# Side-chain choices for a minibinder against a polyketide cyclase family protein

A lone histidine sits on a beta strand amid the leucines and arginines of this site. The target is an Opitutaceae protein annotated as polyketide cyclase / dehydrase and lipid transport, and its partner is a 73-residue minibinder. Every structure and binding effect described here is computed rather than measured.

Target sequence: MQTRLLTLTLAAPRATAFNFLADIENLPAWTGGLCEWVELHREGWWAYTALGELAVETKVDDIAGVIDLSLRHVSGWSLVIPLRVRSDGEGGALVHAACRQTAGLTDEHYERLFEALLTGLRELPAQLHPELAVA

Starting binder: RRRRRRFRFTARQRAALARILAAARRLRRHPGIYVTEINKSDLDFFLGLDEDEVEEYDYEVDEDDEPTAFRVR

Structure prediction before any mutation:
Amino acid sequence: MQTRLLTLTLAAPRATAFNFLADIENLPAWTGGLCEWVELHREGWWAYTALGELAVETKVDDIAGVIDLSLRHVSGWSLVIPLRVRSDGEGGALVHAACRQTAGLTDEHYERLFEALLTGLRELPAQLHPELAVA
Amino acid sequence: RRRRRRFRFTARQRAALARILAAARRLRRHPGIYVTEINKSDLDFFLGLDEDEVEEYDYEVDEDDEPTAFRVR
């Protein structure tokens, strides 16, 4: 069972980075092509991915900088992607994303997940721009 | 041996956190994305920390060139 931690910095403020990553509608933007789109259904959010249709759950704690993303397949397996967002101390953000192989995930599917997340997160700095807060 | 639980980490926990934070410090000088190989228990320890706990430790960690993290091409 494989576990890797991806670490990156962003010029965007912590709050901007946190709000972007916590918003389920942004999944297609930062998951490197794994997620093609999301839809809000009666029972919750769904992600339409290269691995199939997955039910989306997030647990967020803005104060602690926690985003725990879970994507569950109807056959029982799931993808679990914990995110942690901190200030970098200089007006930017520091992001950690855990890429965890769950028991139901084959080595091949895990490597596809990892490569997709790596690709998407490498593009995240270009997608986020520093923005001035406007009252 | 009895100690108060005021954010004291074991030697293993400190080493894991030092490796993760060393990668973050390198990113300030050389932007990119770093991949850290990490076992499950060290990852669970890190994921259980809140931002304040990591920040306090970060002030006290010396620079270290030993992390197993690597830069993605």

The binder's first strand pairs with the backbone of target Leu5 and Thr7, while its helices lie against the target's strands. All mutations are in the binder, and each variant is compared with the baseline, meaning the best design so far.

## The second helix and the paired strand

The first variant puts isoleucine in place of Leu43 and aspartate in place of Leu47 in the second helix, with glutamine in place of Glu51 in the third. The predicted loss is large, and no reliable pose emerges. In the baseline, Leu43 rests on target Thr3 and Ala98, Leu47 on target Pro82 and Arg84, and Glu51 forms a salt bridge with target Arg14. Giving up both nonpolar packing and a charge pair is a plausible cause.

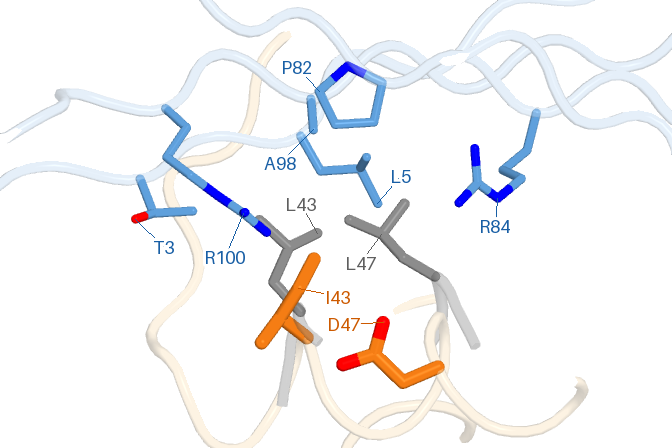
Aspartate in place of Leu47 and isoleucine in place of Leu43, overlaid on the earlier pose near target Thr3, Pro82, Arg84 and Ala98, with old side chains gray, new ones orange and target residues blue. Only one of the repeated predictions is pictured each time, with dashes for its possible hydrogen bonds; the text follows the consensus of the predictions, so the two can differ.

With leucine in place of Glu37, histidine in place of Ile38 and aspartate in place of Val72, the design ranks far lower. The original loop residues Ile38 and Val72 cover target Thr3 and Leu118 respectively, while the strand's Glu37 only grazes that threonine. Polar replacements may suit those patches poorly, but the new complex is too uncertain to inspect.

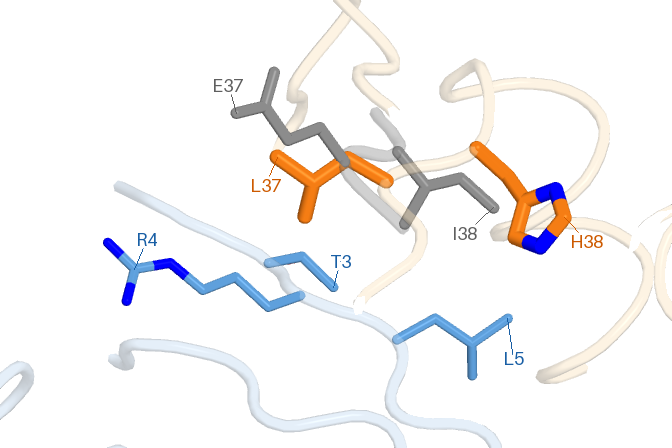
Histidine in place of Ile38 and leucine in place of Glu37, beside target Thr3, Arg4 and Leu5.

Leucine in place of Val35, together with proline in place of Thr68, is predicted to be severely damaging. Val35 projects from the paired strand onto target Arg4, Leu6 and Phe114, whereas loop residue Thr68 has no lasting contact. Proline could restrict the backbone, though without a dependable pose this variant cannot separate the mutations.

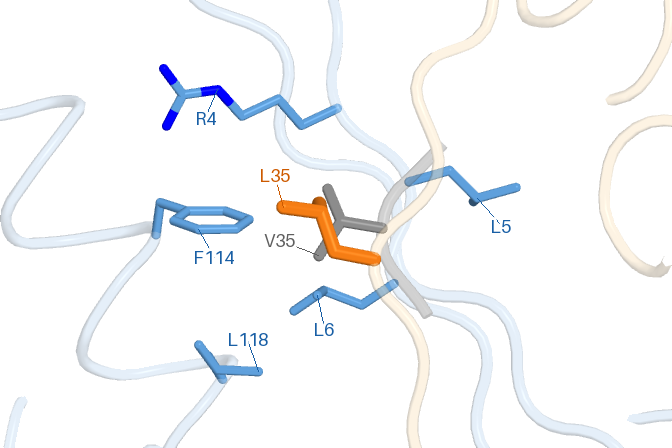
Leucine in place of Val35, near target Arg4, Leu6 and Phe114.

## Packing along the target's strands

Phenylalanine in place of Leu27 and tyrosine in place of Phe46 are predicted to impair binding. In the first helix, Phe27 keeps target Leu8 and Thr9 but loses Thr7. In the second, Tyr46 hydrogen-bonds to target Arg86 and His96 but leaves target Leu5, which binder Leu43 now reaches. The new bonds apparently do not repay the altered packing.

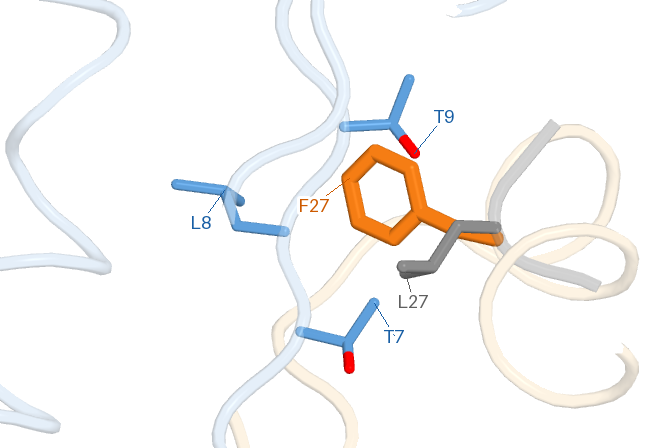
Phenylalanine in place of Leu27, alongside target Thr7, Leu8 and Thr9.

Next come histidine in place of Phe46 and leucine in place of Glu51, and predicted binding is greatly reduced. His46 retains the old ring's partners, but Leu51 cannot reproduce the salt bridge to target Arg14 or the hydrogen bond to the backbone of target Ser87. Binder Ile20 also loses target Leu5, and binder Asp44 its salt bridge with target Arg100, suggesting a wider disturbance.

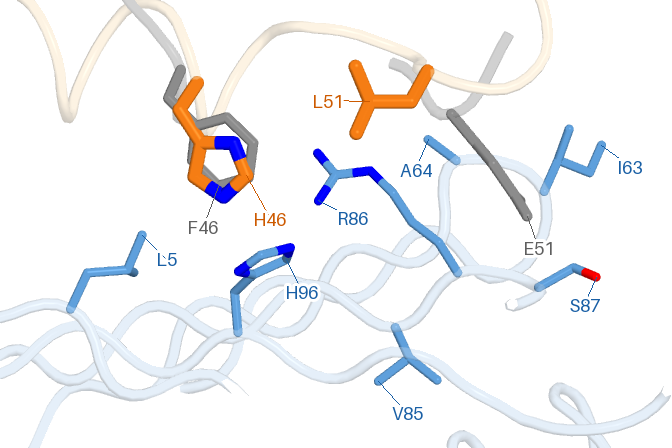
Histidine in place of Phe46 and leucine in place of Glu51, with target Leu5, Arg86, Ser87 and His96.

A variant with leucine in place of Ile20, phenylalanine in place of Leu27 and leucine in place of Glu55 ranks much lower. The first helix seems to loosen: Leu20 only brushes target Leu5, Phe27 hardly reaches target Thr9, and binder Ala24 leaves target Leu94. Position 55 in the third helix stays peripheral, and new bonds from the binder's backbone to target Arg86 do not appear to compensate.

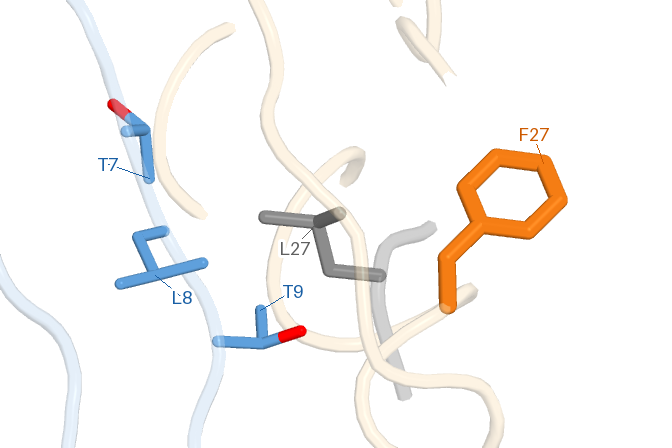
Phenylalanine in place of Leu27, shown with target Thr7, Leu8 and Thr9.

Tyrosine in place of Val35 and asparagine in place of Val54 bring a large predicted loss. Tyr35 keeps the same neighbors on the target. In the third helix, however, Asn54 loses valine's packing against target Arg86, and binder Glu51 lets go of target Arg86 and Ser87. The trouble may lie there, although tyrosine's bulk cannot be excluded.

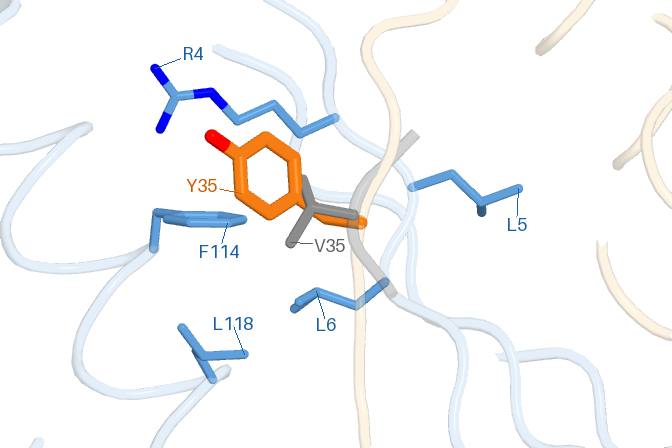
Tyrosine in place of Val35, near target Arg4, Leu6 and Phe114.

Methionine in place of Ala24, leucine in place of Val35 and threonine in place of Asp50 give a predicted gain. From the first helix, the longer, flexible Met24 reaches target His96 as well as Leu94. Leu35 keeps valine's partners, loop residue Thr50 has no stable contact, and binder Leu43 gains target Leu5. Fuller packing is a reasonable explanation, though no single mutation can be credited. Since Leu35 is acceptable here, its earlier failure probably involves Pro68. All three mutations enter the baseline.

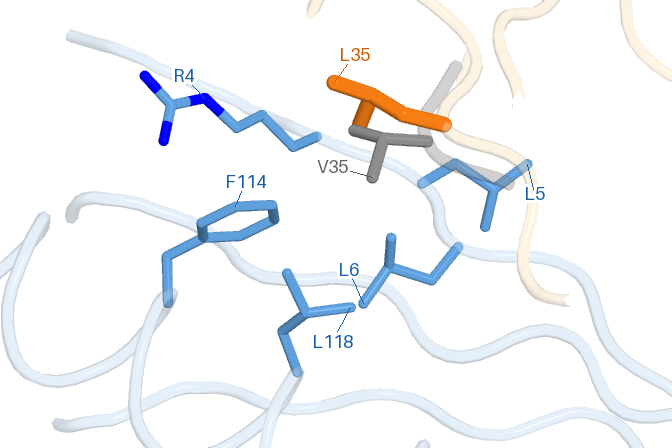
Leucine in place of Val35, among target Arg4, Leu6, Phe114 and Leu118.

## The arginines and their nonpolar neighbors

Isoleucine in place of Leu27, with glutamine in place of both Leu43 and Glu51, is predicted to impair binding sharply. Ile27 loses target Leu8, and binder Met24 loses target Leu94. Gln43 trades packing on target Thr3, Leu5 and Ala98 for a hydrogen bond to target Arg100, while neutral Gln51 forfeits the salt bridge to target Arg14. Again, a polar contact seems a poor substitute for packing.

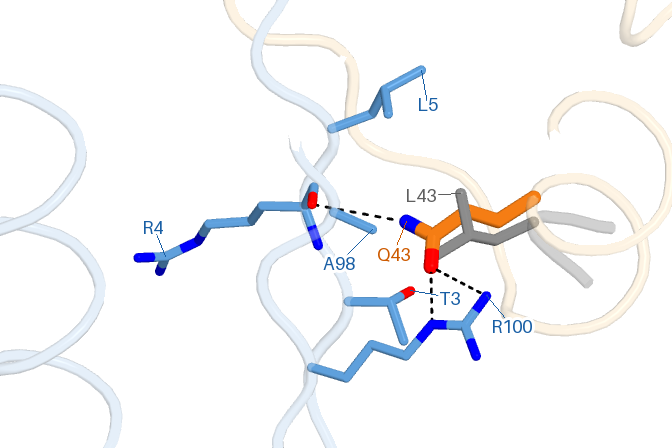
Glutamine in place of Leu43, near target Thr3, Leu5, Ala98 and Arg100.

Combining phenylalanine in place of Leu27, asparagine in place of Leu47 and arginine in place of Glu51 leaves predicted binding much reduced. The binder cannot be placed reliably. Judging from the old contacts, Asn47 may cover target Pro82 poorly, and Arg51 would bring positive charge toward target Arg14 and Arg86.

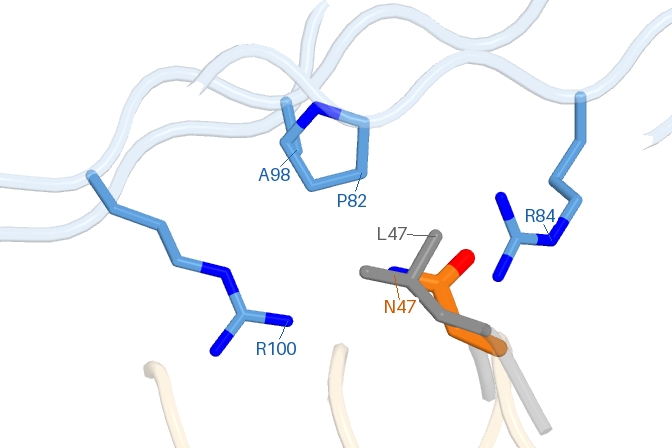
Asparagine in place of Leu47, overlaid on the earlier pose beside target Pro82 and Arg84.

The variant carrying lysine in place of Leu35, isoleucine in place of Phe46 and aspartate in place of Glu51 ranks far lower, with no trustworthy pose. It puts a charge where leucine meets target Leu6 and Phe114, removes the ring beside target His96, and shortens the acid that reaches target Arg14. Any of these could contribute.

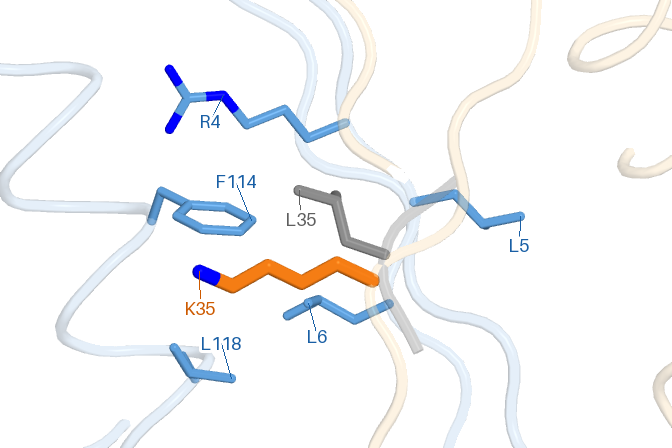
Lysine in place of Leu35, with target Arg4, Leu6 and Phe114.

Glutamine in place of Lys40 and isoleucine in place of Val54 are predicted to improve binding. Lys40, in the second helix, holds a positive charge close to target Arg100. Neutral Gln40 instead hydrogen-bonds to that arginine and to the backbone of target Gln101. Position 54 only skims target Arg86 before and after, and binder Leu43 loses target Leu5, so relief of repulsion is the likelier explanation, although it is not tested alone. Both mutations are carried forward.

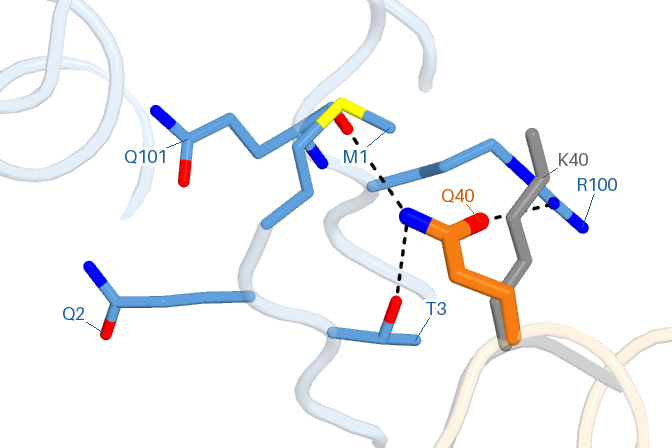
Glutamine in place of Lys40, near target Thr3, Arg100 and Gln101.

With valine in place of both Ile33 and Thr36, and aspartate in place of Gln40, predicted binding is essentially unchanged. Loop residue Val33 keeps isoleucine's leucine-rich surroundings, and Val36 preserves strand pairing while adding packing on target Leu5. Asp40 forms a salt bridge with target Arg100 and a hydrogen bond to target Thr3, but drops target Gln101. Binder Leu35 also loses target Phe114. Gains and losses may cancel, and the baseline stays.

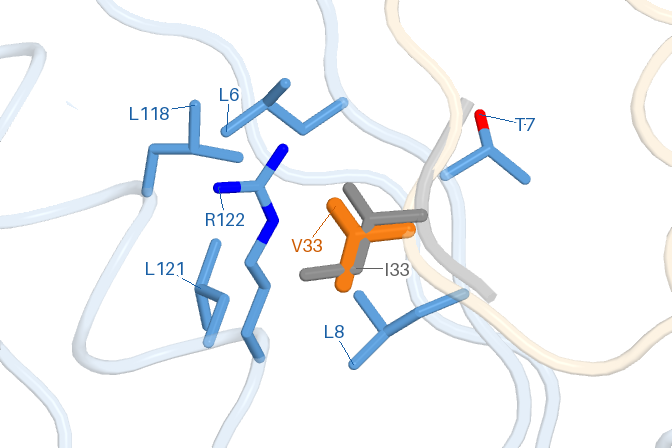
Valine in place of Ile33, among target Leu6, Leu8, Leu118, Leu121 and Arg122.

## The helices and adjoining loops

Glycine in place of Met24, aspartate in place of Leu49 and tryptophan in place of Glu51 produce a heavy predicted loss, leaving the pose unresolved. Glycine removes the side chain lying on target Leu94 and His96 and may weaken the helix. The other mutations could disturb the region around target Arg86, which binder Leu49 meets through its backbone and binder Glu51 now through packing alone.

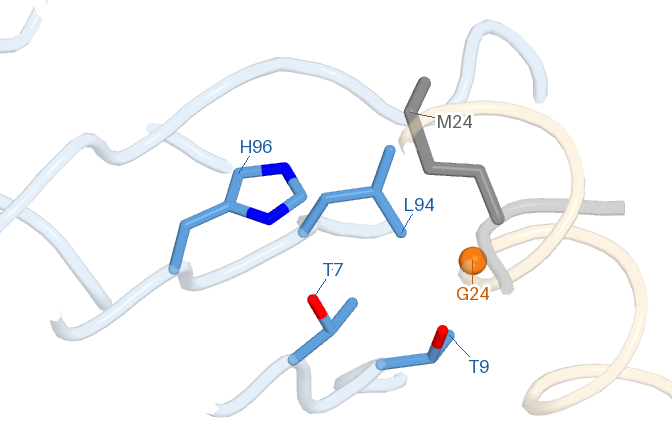
Glycine in place of Met24, near target Thr7, Thr9, Leu94 and His96.

In the terminal loop, isoleucine in place of Phe70 and asparagine in place of Arg73 are predicted to be tolerated, ranking about level with the baseline. Neither original residue has a persistent target contact in this baseline, and afterward Asn73 merely brushes target Arg122. That fits a peripheral role, and neither mutation is kept.

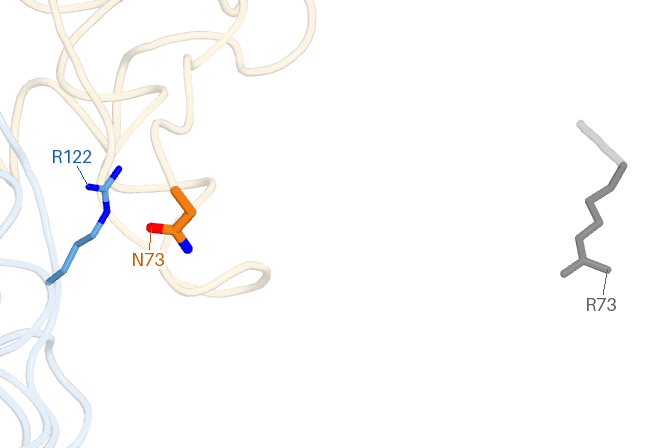
Asparagine in place of Arg73 beside target Arg122, with the old binder overlaid on the new pose.

Valine in place of Ile38, glutamate in place of Asp44 and phenylalanine in place of Leu47 are predicted to be very damaging. The originals engage target Thr3, Arg100 and the Pro82/Arg84 patch respectively. Each mutation preserves charge or nonpolar character while changing size, so fit may matter closely here, but there is no credible pose to confirm it.

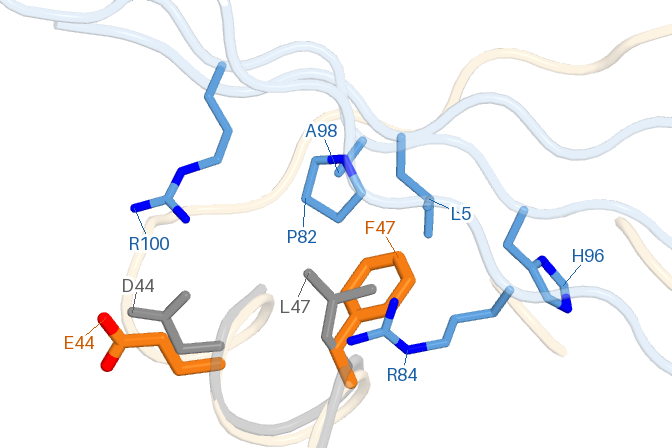
Phenylalanine in place of Leu47 and glutamate in place of Asp44, near target Pro82, Arg84 and Arg100.

## The interface as a whole

The best design carries Met24, Leu35, Gln40, Thr50 and Ile54. It ranks far higher than the start, and its interface is predicted with confidence.

Final binder: RRRRRRFRFTARQRAALARILAAMRRLRRHPGIYLTEINQSDLDFFLGLTEDEIEEYDYEVDEDDEPTAFRVR

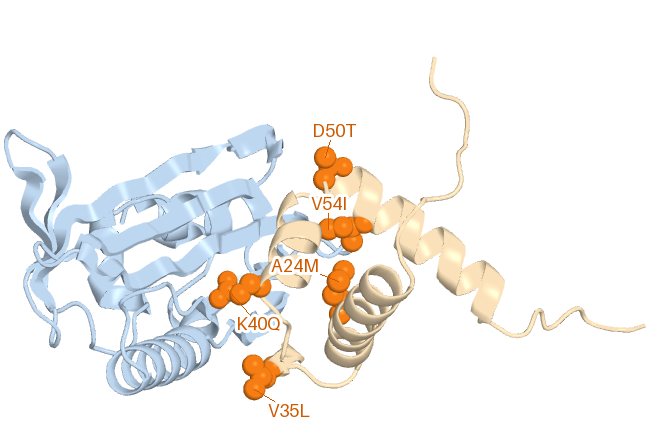
The final complex, with the target pale blue, the binder pale orange and side chains that differ from the start as orange spheres.

The predictions favor a binder whose backbone at positions 34, 36 and 38 pairs with target Thr7, Leu5 and Thr3, flanked by nonpolar side chains. Isoleucine or valine at 33 suits the target's leucine cluster, as does leucine or valine at 35 beside target Phe114. Binder Ile20, Met24, Leu27, Ile38, Leu43, Phe46 and Leu47 supply most of the remaining packing. Near the target's arginines, neutral polar or acidic residues are favored: glutamine or aspartate at 40, aspartate at 44 and glutamate at 51.

Because the mutations come in groups, the warnings are tentative. The predictions argue against positive charge facing those arginines, polar replacements for binder Leu43 or Leu47, phenylalanine at 27, and hydrogen bonds gained at the expense of close nonpolar packing.